Target, a DUF3052 domain-containing protein from Bacteroidota: MQETIKKFKFKDKGIVLNAPDSLEDKFVELGFETSLHKEDKSKNTLVFINNQKEYLDFLTNSLERIEDDSVLWFGYPKGTSKIKTDINRDTIRTTGEEFGITTVTAVSINETWSALRFRPIDKVGKR

Starting antibody Fv: VH: EVQLVQSGAEVKKPGASVKVSCKASGYYFPAFDIHWVRQAPGQGLEWIGGIRISKDKLFYRRKFQGRVTMTADTSTSTVYMELSSLRSEDTAVYYCARAFGRSFYFAYWGQGTLVTVSS VL: DVQVTQSPSSLSASVGDRVTITCRSSESVVDSKGRNQLSWYLHKPGKAPQLLIYEVSHRASGVPDRFSGSGSGTDFTLTISSLQPEDFATYYCQQSSGDTATFGQGTKVEIK

Computed backbone of the complex, before any changes:
């Protein structure tokens, strides 16, 4: 877990949202918080999403609580996992682009979960 | 795939009202704004207003405020635009459009609905 | 109300020409995050408008790279680097501020 977390390139302690129970405990042991603060924008954030509804709920309600061009990752089920879902790497990217963010890199969390790092579209060399 | 399918053409007399429907499919309907844009013959595009469905929030161009009403039915994924007190200058093709998220970038468009106002 | 003015109102051009259209807004299009809320559309008779460019310079999906946008604040430009037969249409810029949107009057690009 510690080696996996180094791949996220968090600068300080992070916030992990909506993690599976087994993974949440591991993140908390490593000093992660599990909720957004009311008064400060988050600079190091990992959000687990199971499906399109969870992803869109975050984009419409919580994205404003994320510091602009900070370290932002979305964790999602791998296509080889047993989790039934209506999202994948491509749909997560294209939906995010409608909300002004796009993908820059990916890492594997474990056999079930992958993560995608996002930045504002105008900060990425893609069209 | 995102689709917006509008109701058919309408012929109305001055002073009447018209209600145009826009049925959305291929995406999670409540998360995205729907807007209405018209084009009268020989004229440019004119934004009328829009609806932020998840917040039940309405946007109106000032000249239409008081004459236009927009509603959404999430159970049928349909937005309605009603324009009242019709005049001949309201003759136009009316388009619904879905925005990117909560922006005013109109990425997906219905096929258009011709509304003709004549006596 | 916001005034949005395009220049020119119309132009004649040949296939292969470089075409430049300007858009001026009477008010700044910059939002609270410092982003310019400006988009460009293509419209042909009998068809729905098509989004070409959003947030000044980002091409919509499927839009060829001959289309580019630039500018900031109140002054913006759409450039078509090498005009193609399918590009003869009317072009609109659109700005938004707060809770409203305004289209420019349009620029008709015609075959010479």
């Amino acid at each position: 877990m510690q080696e996996t977390i180094k791949k996220f390139k968090f600068k300080d302690k992070g916030i992990v949202l909506n993690a599976p129970d087994s993974l949440e405990d591991k993140f908390v042991e490593l000093g992660f918080e599990t909720s957004l603060h009311k008064e400060d924008k988050s600079k190091n954030t990992l959000v687990f999403i199971n499906n399109q509804k969870e992803y869109l709920d975050f984009l419409t309600n919580s994205l404003e609580r994320i510091e602009d061009d900070s370290v932002l990752w979305f964790g999602y089920p791998k296509g080889t996992s047993k989790i039934k879902t209506d999202i994948n790497r491509d749909t997560i990217r294209t939906t995010g682009e409608e909300f002004g963010i796009t993908t820059v890199t990916a890492v594997s969390i474990n056999e079930t979960w992958s993560a995608l790092r996002f930045r504002p579209i105008d900060k990425v060399g893609k069209r | 795939e995102v689709q917006l399918v509008q109701s058919g053409a309408e012929v109305k007399k001055p002073g009447a009202s018209v209600k145009v429907s826009c049925k959305a499919s291929g995406y999670y309907f409540p998360a995205f704004d729907i807007h209405w844009v018209r084009q009268a013959p020989g004229q440019g595009l004119e934004w009328i207003g829009g609806i932020r469905i998840s917040k039940d929030k309405l946007f109106y161009r000032r000249k239409f405020q008081g004459r236009v009403t927009m509603t959404a039915d999430t159970s049928t994924s349909t937005v309605y635009m009603e324009l009242s007190s019709l005049r001949s200058e309201d003759t136009a093709v009316y388009y619904c459009a879905r925005a990117f998220g909560r922006s005013f970038y109109f990425a997906y468009w219905g096929q258009g609905t011709l509304v003709t106002v004549s006596s | 109300d916001v005034q949005v003015t395009q220049s020119p109102s119309s132009l004649s051009a040949s296939v292969g020409d470089r075409v430049t259209i300007t858009c001026r807004s009477s008010e700044s299009v910059v939002d609270s995050k410092g982003r310019n809320q400006l988009s460009w559309y293509l419209h042909k008779p009998g068809k729905a408008p098509q989004l070409l460019i959003y947030e000044v310079s980002h091409r919509a999906s499927g839009v060829p790279d001959r289309f580019s946008g630039s500018g900031s604040g109140t002054d913006f430009t759409l450039t078509i680097s090498s005009l193609q037969p399918e590009d003869f249409a009317t072009y609109y810029c659109q700005q938004s501020s707060g809770d409203t949107a305004t289209f420019g009057q349009g620029t008709k690009v015609e075959i010479k």

The site was largely helical, centred on target Q52–N61, E97–F99 and P120–K123, plus loop residue D68. Binder residues are marked HC (heavy chain) or LC (light chain) and numbered sequentially along each chain; unmarked residues are the target's. All structures and outcomes here were computed, and none was measured in the lab. The baseline means the best design at the time.

## Variant 1

HC Y28→W + HC A31→V + LC R59→Q was a large predicted setback. In CDR-H1, HC Y28 had rested against K53 and L56, and HC A31 against L56, while LC R59 had only grazed R127. The variant could not be placed reliably, and no single swap could be blamed.

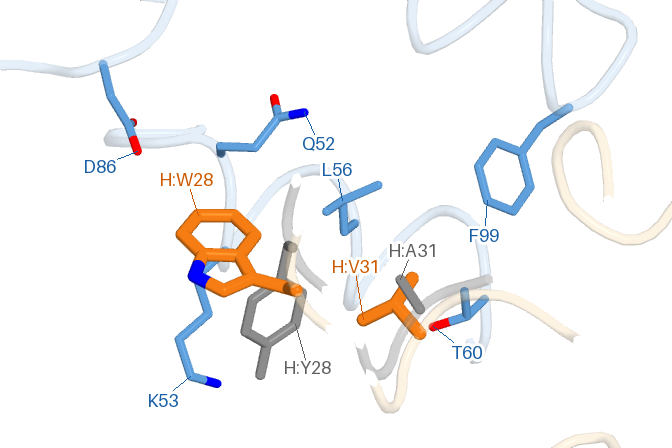
HC Y28→W + HC A31→V near K53 and L56, with old side chains gray, new ones orange and target residues blue. Dashes in these pictures mark polar contacts in a single prediction; the text goes by what most predictions agree on, which may be fewer bonds.

## Variant 2

After HC Y28→R, predicted affinity fell far below the baseline's. The ring that had covered K53 and L56 was gone, and no dependable binding mode emerged. A positive charge probably suited neither the neighbouring lysine nor the hydrophobic leucine.

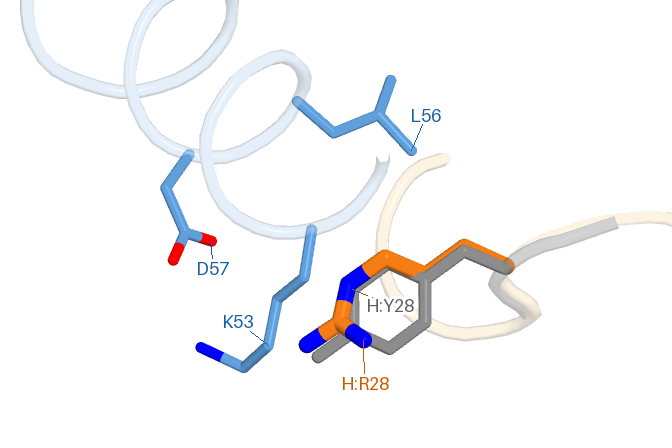
HC Y28→R, laid onto the baseline's pose, near K53, L56 and D57.

## Variant 3

HC G101→S + LC Y54→F reduced modelled target engagement. HC S101 in CDR-H3 made a backbone hydrogen bond with E98 and met F99, both only brushed by the glycine. The LC framework ring, formerly skimming I121, now lay against E97. Despite further gains elsewhere, HC Y28 and HC A31 lost their packing, suggesting a shift at CDR-H1's expense.

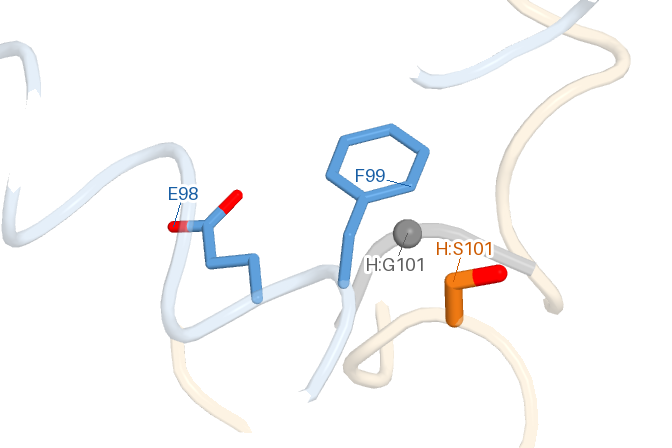
HC G101→S beside E98 and F99.

## Variant 4

Taking on HC Y28→L + HC F100→L was predicted to improve binding. HC L28 kept the tyrosine's contacts with K53 and L56 and added Q52, while HC L100 in CDR-H3 leaned on E98 as the phenylalanine had. Leucine may have fitted more snugly than a ring at either position. Both swaps entered the baseline.

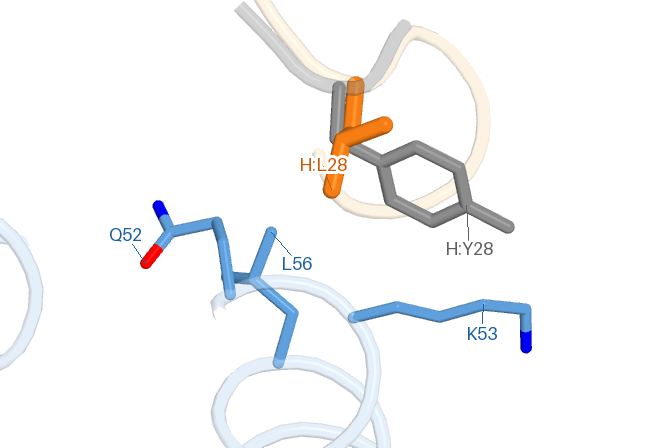
HC Y28→L beside Q52, K53 and L56.

## Variant 5

For HC G101→A + HC Y108→S, the computed verdict was strongly detrimental. In the new baseline, HC G101 had bonded backbone to backbone with E98, which HC Y108 only grazed. No convincing complex formed. A methyl group may have crowded that close approach, though losing the tyrosine could also have mattered.

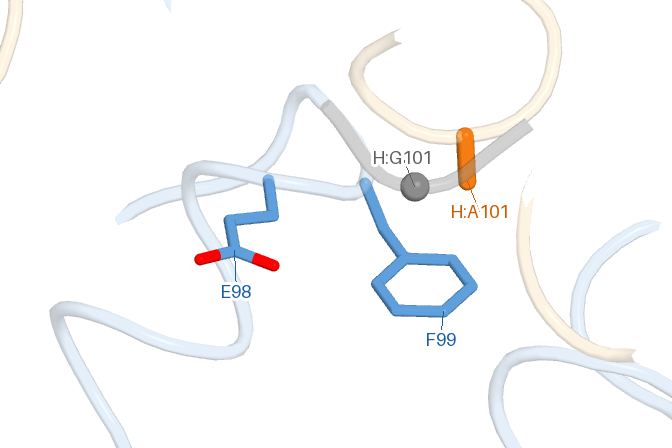
HC G101→A beside E98 and F99.

## Variant 6

HC A31→I + LC R35→N made the binder far inferior to the baseline in predicted binding. HC A31 had touched L56, and LC R35 in CDR-L1 had formed salt bridges with D68 and D122. The variant's placement was uncertain; awkward branching near L56 and the lost charge were both plausible causes.

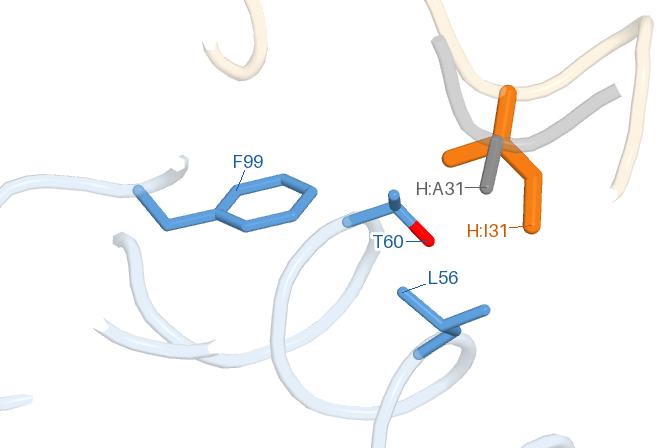
HC A31→I near L56, T60 and F99.

## Variant 7

HC A31→Y was a large predicted improvement. Where alanine had reached only L56, tyrosine lay across L56, D57 and T60 and hydrogen-bonded to D57. A broad ring with a polar tip apparently suited this partly hydrophobic, partly polar helix. HC G101 also bonded further to E98, although LC R35 let go of D122. The swap was carried forward.

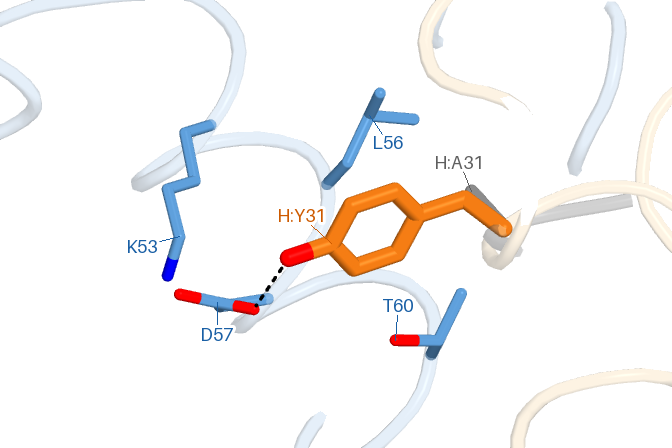
HC A31→Y with K53, L56, D57 and T60.

## Variant 8

After LC H58→Y + LC S97→K, expected affinity roughly matched the baseline's. The CDR-L2 tyrosine kept the histidine's contact with I121 and added D122, to no evident benefit. LC position 97 in CDR-L3 made no lasting contact either way. Neither swap was kept.

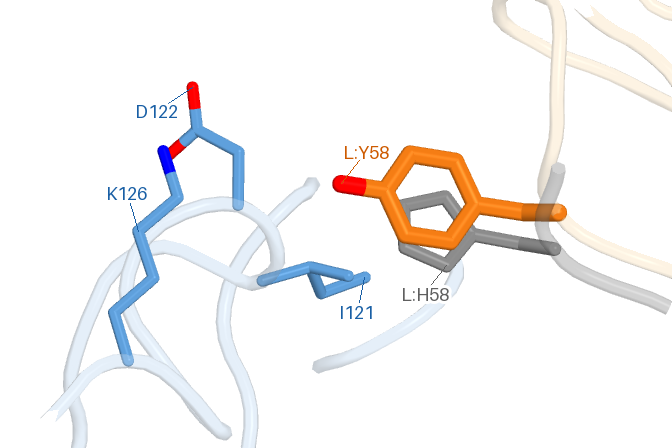
LC H58→Y near I121 and D122.

## Variant 9

LC R35→Y + LC R59→S left modelled engagement comparable to the baseline's. The tyrosine replaced a salt bridge to D68 with a hydrogen bond and packed against D68 and D122, perhaps an even trade. LC H58 gained a hydrogen bond to D122, while LC position 59 stayed disengaged. The baseline stood.

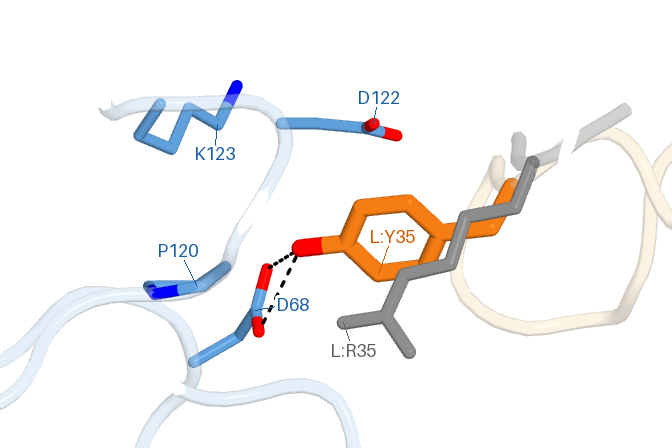
LC R35→Y near D68, P120 and D122.

## Variant 10

Taking on LC H58→I was predicted to leave binding about the same. Isoleucine sat against I121 as histidine had, so this contact seemed indifferent to a more hydrophobic partner. The baseline was unchanged.

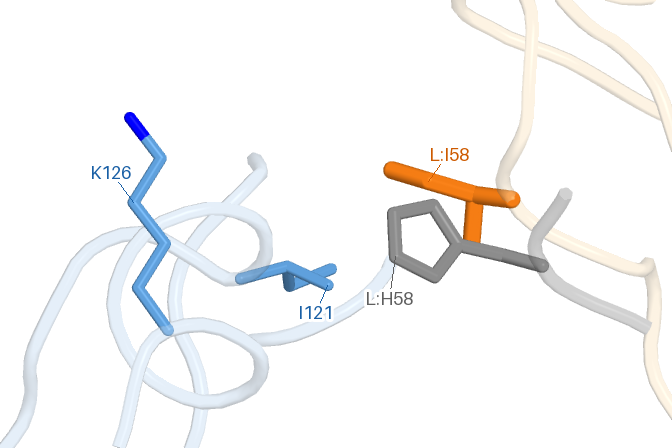
LC H58→I near I121 and K126.

## Variant 11

For HC G101→D + HC R102→K, the computed verdict was severely detrimental. In CDR-H3, the glycine had hydrogen-bonded to E98, and the arginine to the backbone of T60. No credible pose remained. Aspartate plausibly brought crowding and repulsion next to E98, but its effect could not be separated from the lysine's.

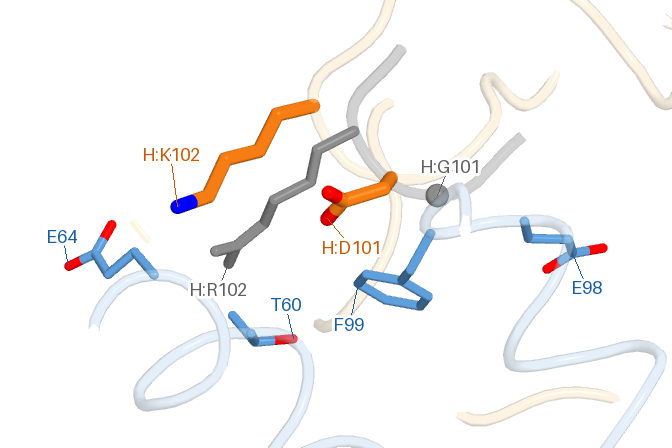
HC G101→D + HC R102→K near T60, E98 and F99.

## Variant 12

HC R98→K left the binder inferior to the baseline in predicted binding. Both side chains formed a salt bridge from CDR-H3 to target E98, so the contacts did not explain the loss. Arginine's longer reach and flat, forked end may have given better geometry.

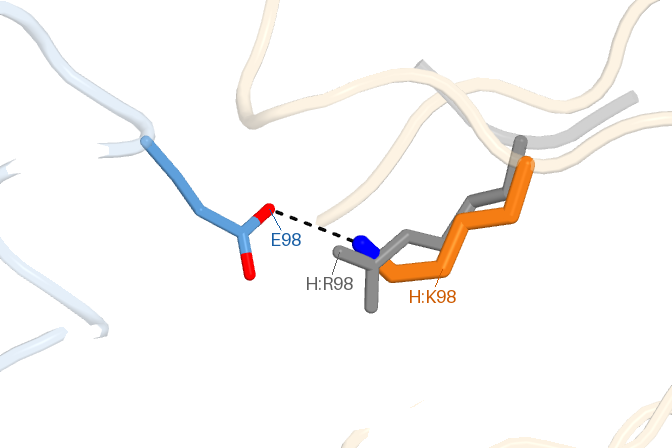
HC R98→K beside target E98.

## Variant 13

HC S54→D + LC V56→A + LC H58→I was a predicted improvement. The CDR-H2 aspartate just reached T60, where serine had made no stable contact. LC position 56 stayed disengaged, and LC I58 kept the packing on I121. Elsewhere, LC R35 regained its salt bridge to D122 and HC R102 lost its hydrogen bond to T60. LC H58→I alone had been neutral, so the gain presumably involved one or both of the other swaps, perhaps indirectly. All three entered the baseline.

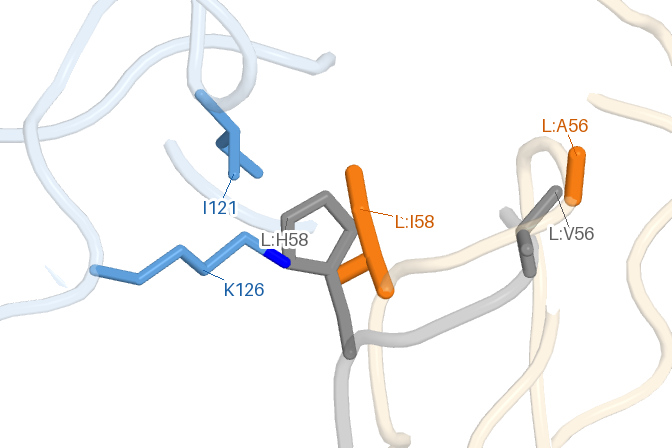
LC H58→I + LC V56→A, shown with I121 and K126.

## Variant 14

After LC S57→I, predicted affinity stayed about level with the baseline's. Neither side chain at this CDR-L2 position held a contact with the target, which probably left the added hydrophobic bulk nothing to bury against. The swap was dropped.

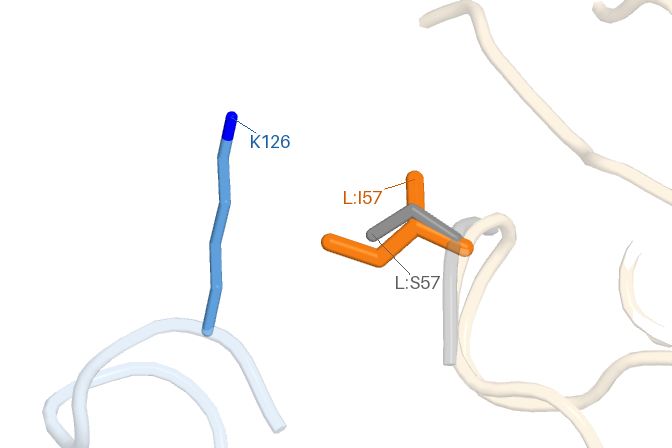
LC S57→I, shown with K126.

## Variant 15

HC K57→E + HC L100→F + LC A56→V lowered modelled engagement. The restored phenylalanine met E98 as leucine had, and the other two positions made no lasting contact before or after. HC R102 gained F99 and LC E55 moved clear of the like-charged D122, but LC R35 lost its salt bridges to D68 and D122. That indirect loss may have driven the decline.

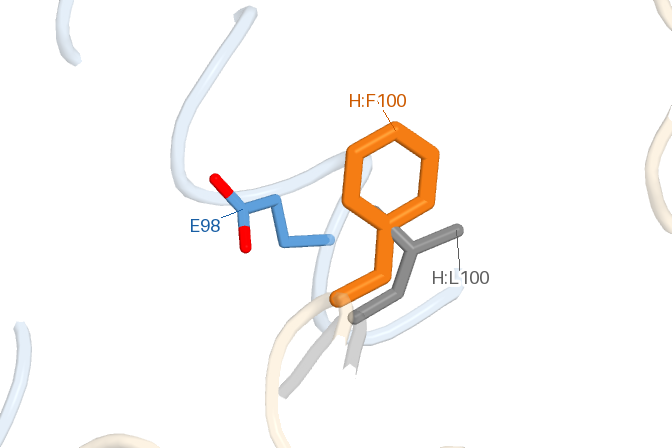
HC L100→F beside E98.

## Variant 16

Taking on HC G101→W + LC I58→N was predicted to cause a large loss of binding. The glycine had hydrogen-bonded to E98 and the isoleucine had covered I121; the variant found no reliable placement. Since LC position 58 had tolerated other side chains, tryptophan's bulk was the likelier cause.

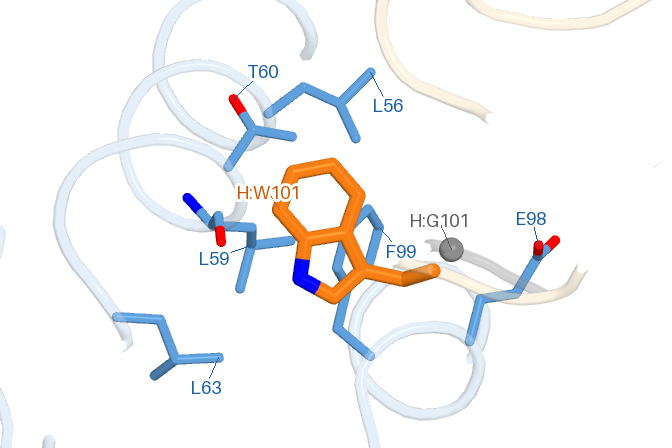
HC G101→W, laid onto the baseline's pose, near L56, T60, E98 and F99.

## Overall best

Variant 13 was the best design, with predicted binding far better than the start's. It carried HC Y28→L + HC A31→Y + HC S54→D + HC F100→L + LC V56→A + LC H58→I.

Final sequence: VH: EVQLVQSGAEVKKPGASVKVSCKASGYLFPYFDIHWVRQAPGQGLEWIGGIRIDKDKLFYRRKFQGRVTMTADTSTSTVYMELSSLRSEDTAVYYCARALGRSFYFAYWGQGTLVTVSS VL: DVQVTQSPSSLSASVGDRVTITCRSSESVVDSKGRNQLSWYLHKPGKAPQLLIYEASIRASGVPDRFSGSGSGTDFTLTISSLQPEDFATYYCQQSSGDTATFGQGTKVEIK

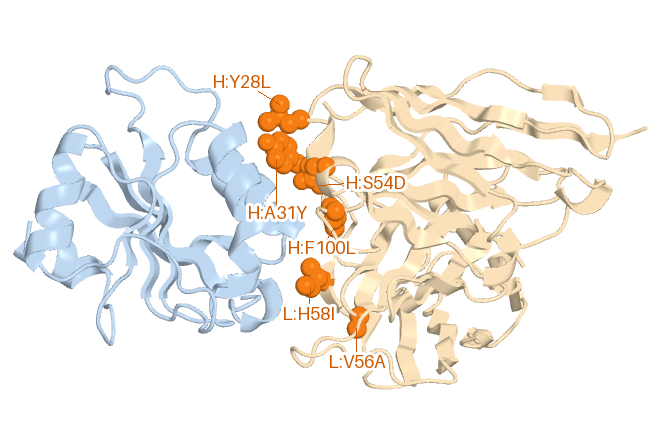
The final complex, with the target pale blue, the binder pale orange and side chains that differ from the start as orange spheres.

## What the target wanted

The predictions favored hydrophobic cover around L56 from HC L28, HC Y31 and HC F32. The clearest single gain was the tyrosine, whose hydroxyl could pair with D57. Around target E98, they favored HC R98 for the salt bridge, HC L100 for packing and HC G101 for a close backbone approach, with HC R102 against T60. On the light chain, LC R35 complemented acidic D68 and D122, though tyrosine appeared acceptable there, and LC position 58 could meet I121 with histidine, tyrosine or isoleucine.

The predictions argued against arginine at HC position 28 and lysine at HC position 98. They also cautioned against valine or isoleucine at HC position 31 and against replacing HC G101, although those swaps were only ever tried alongside others.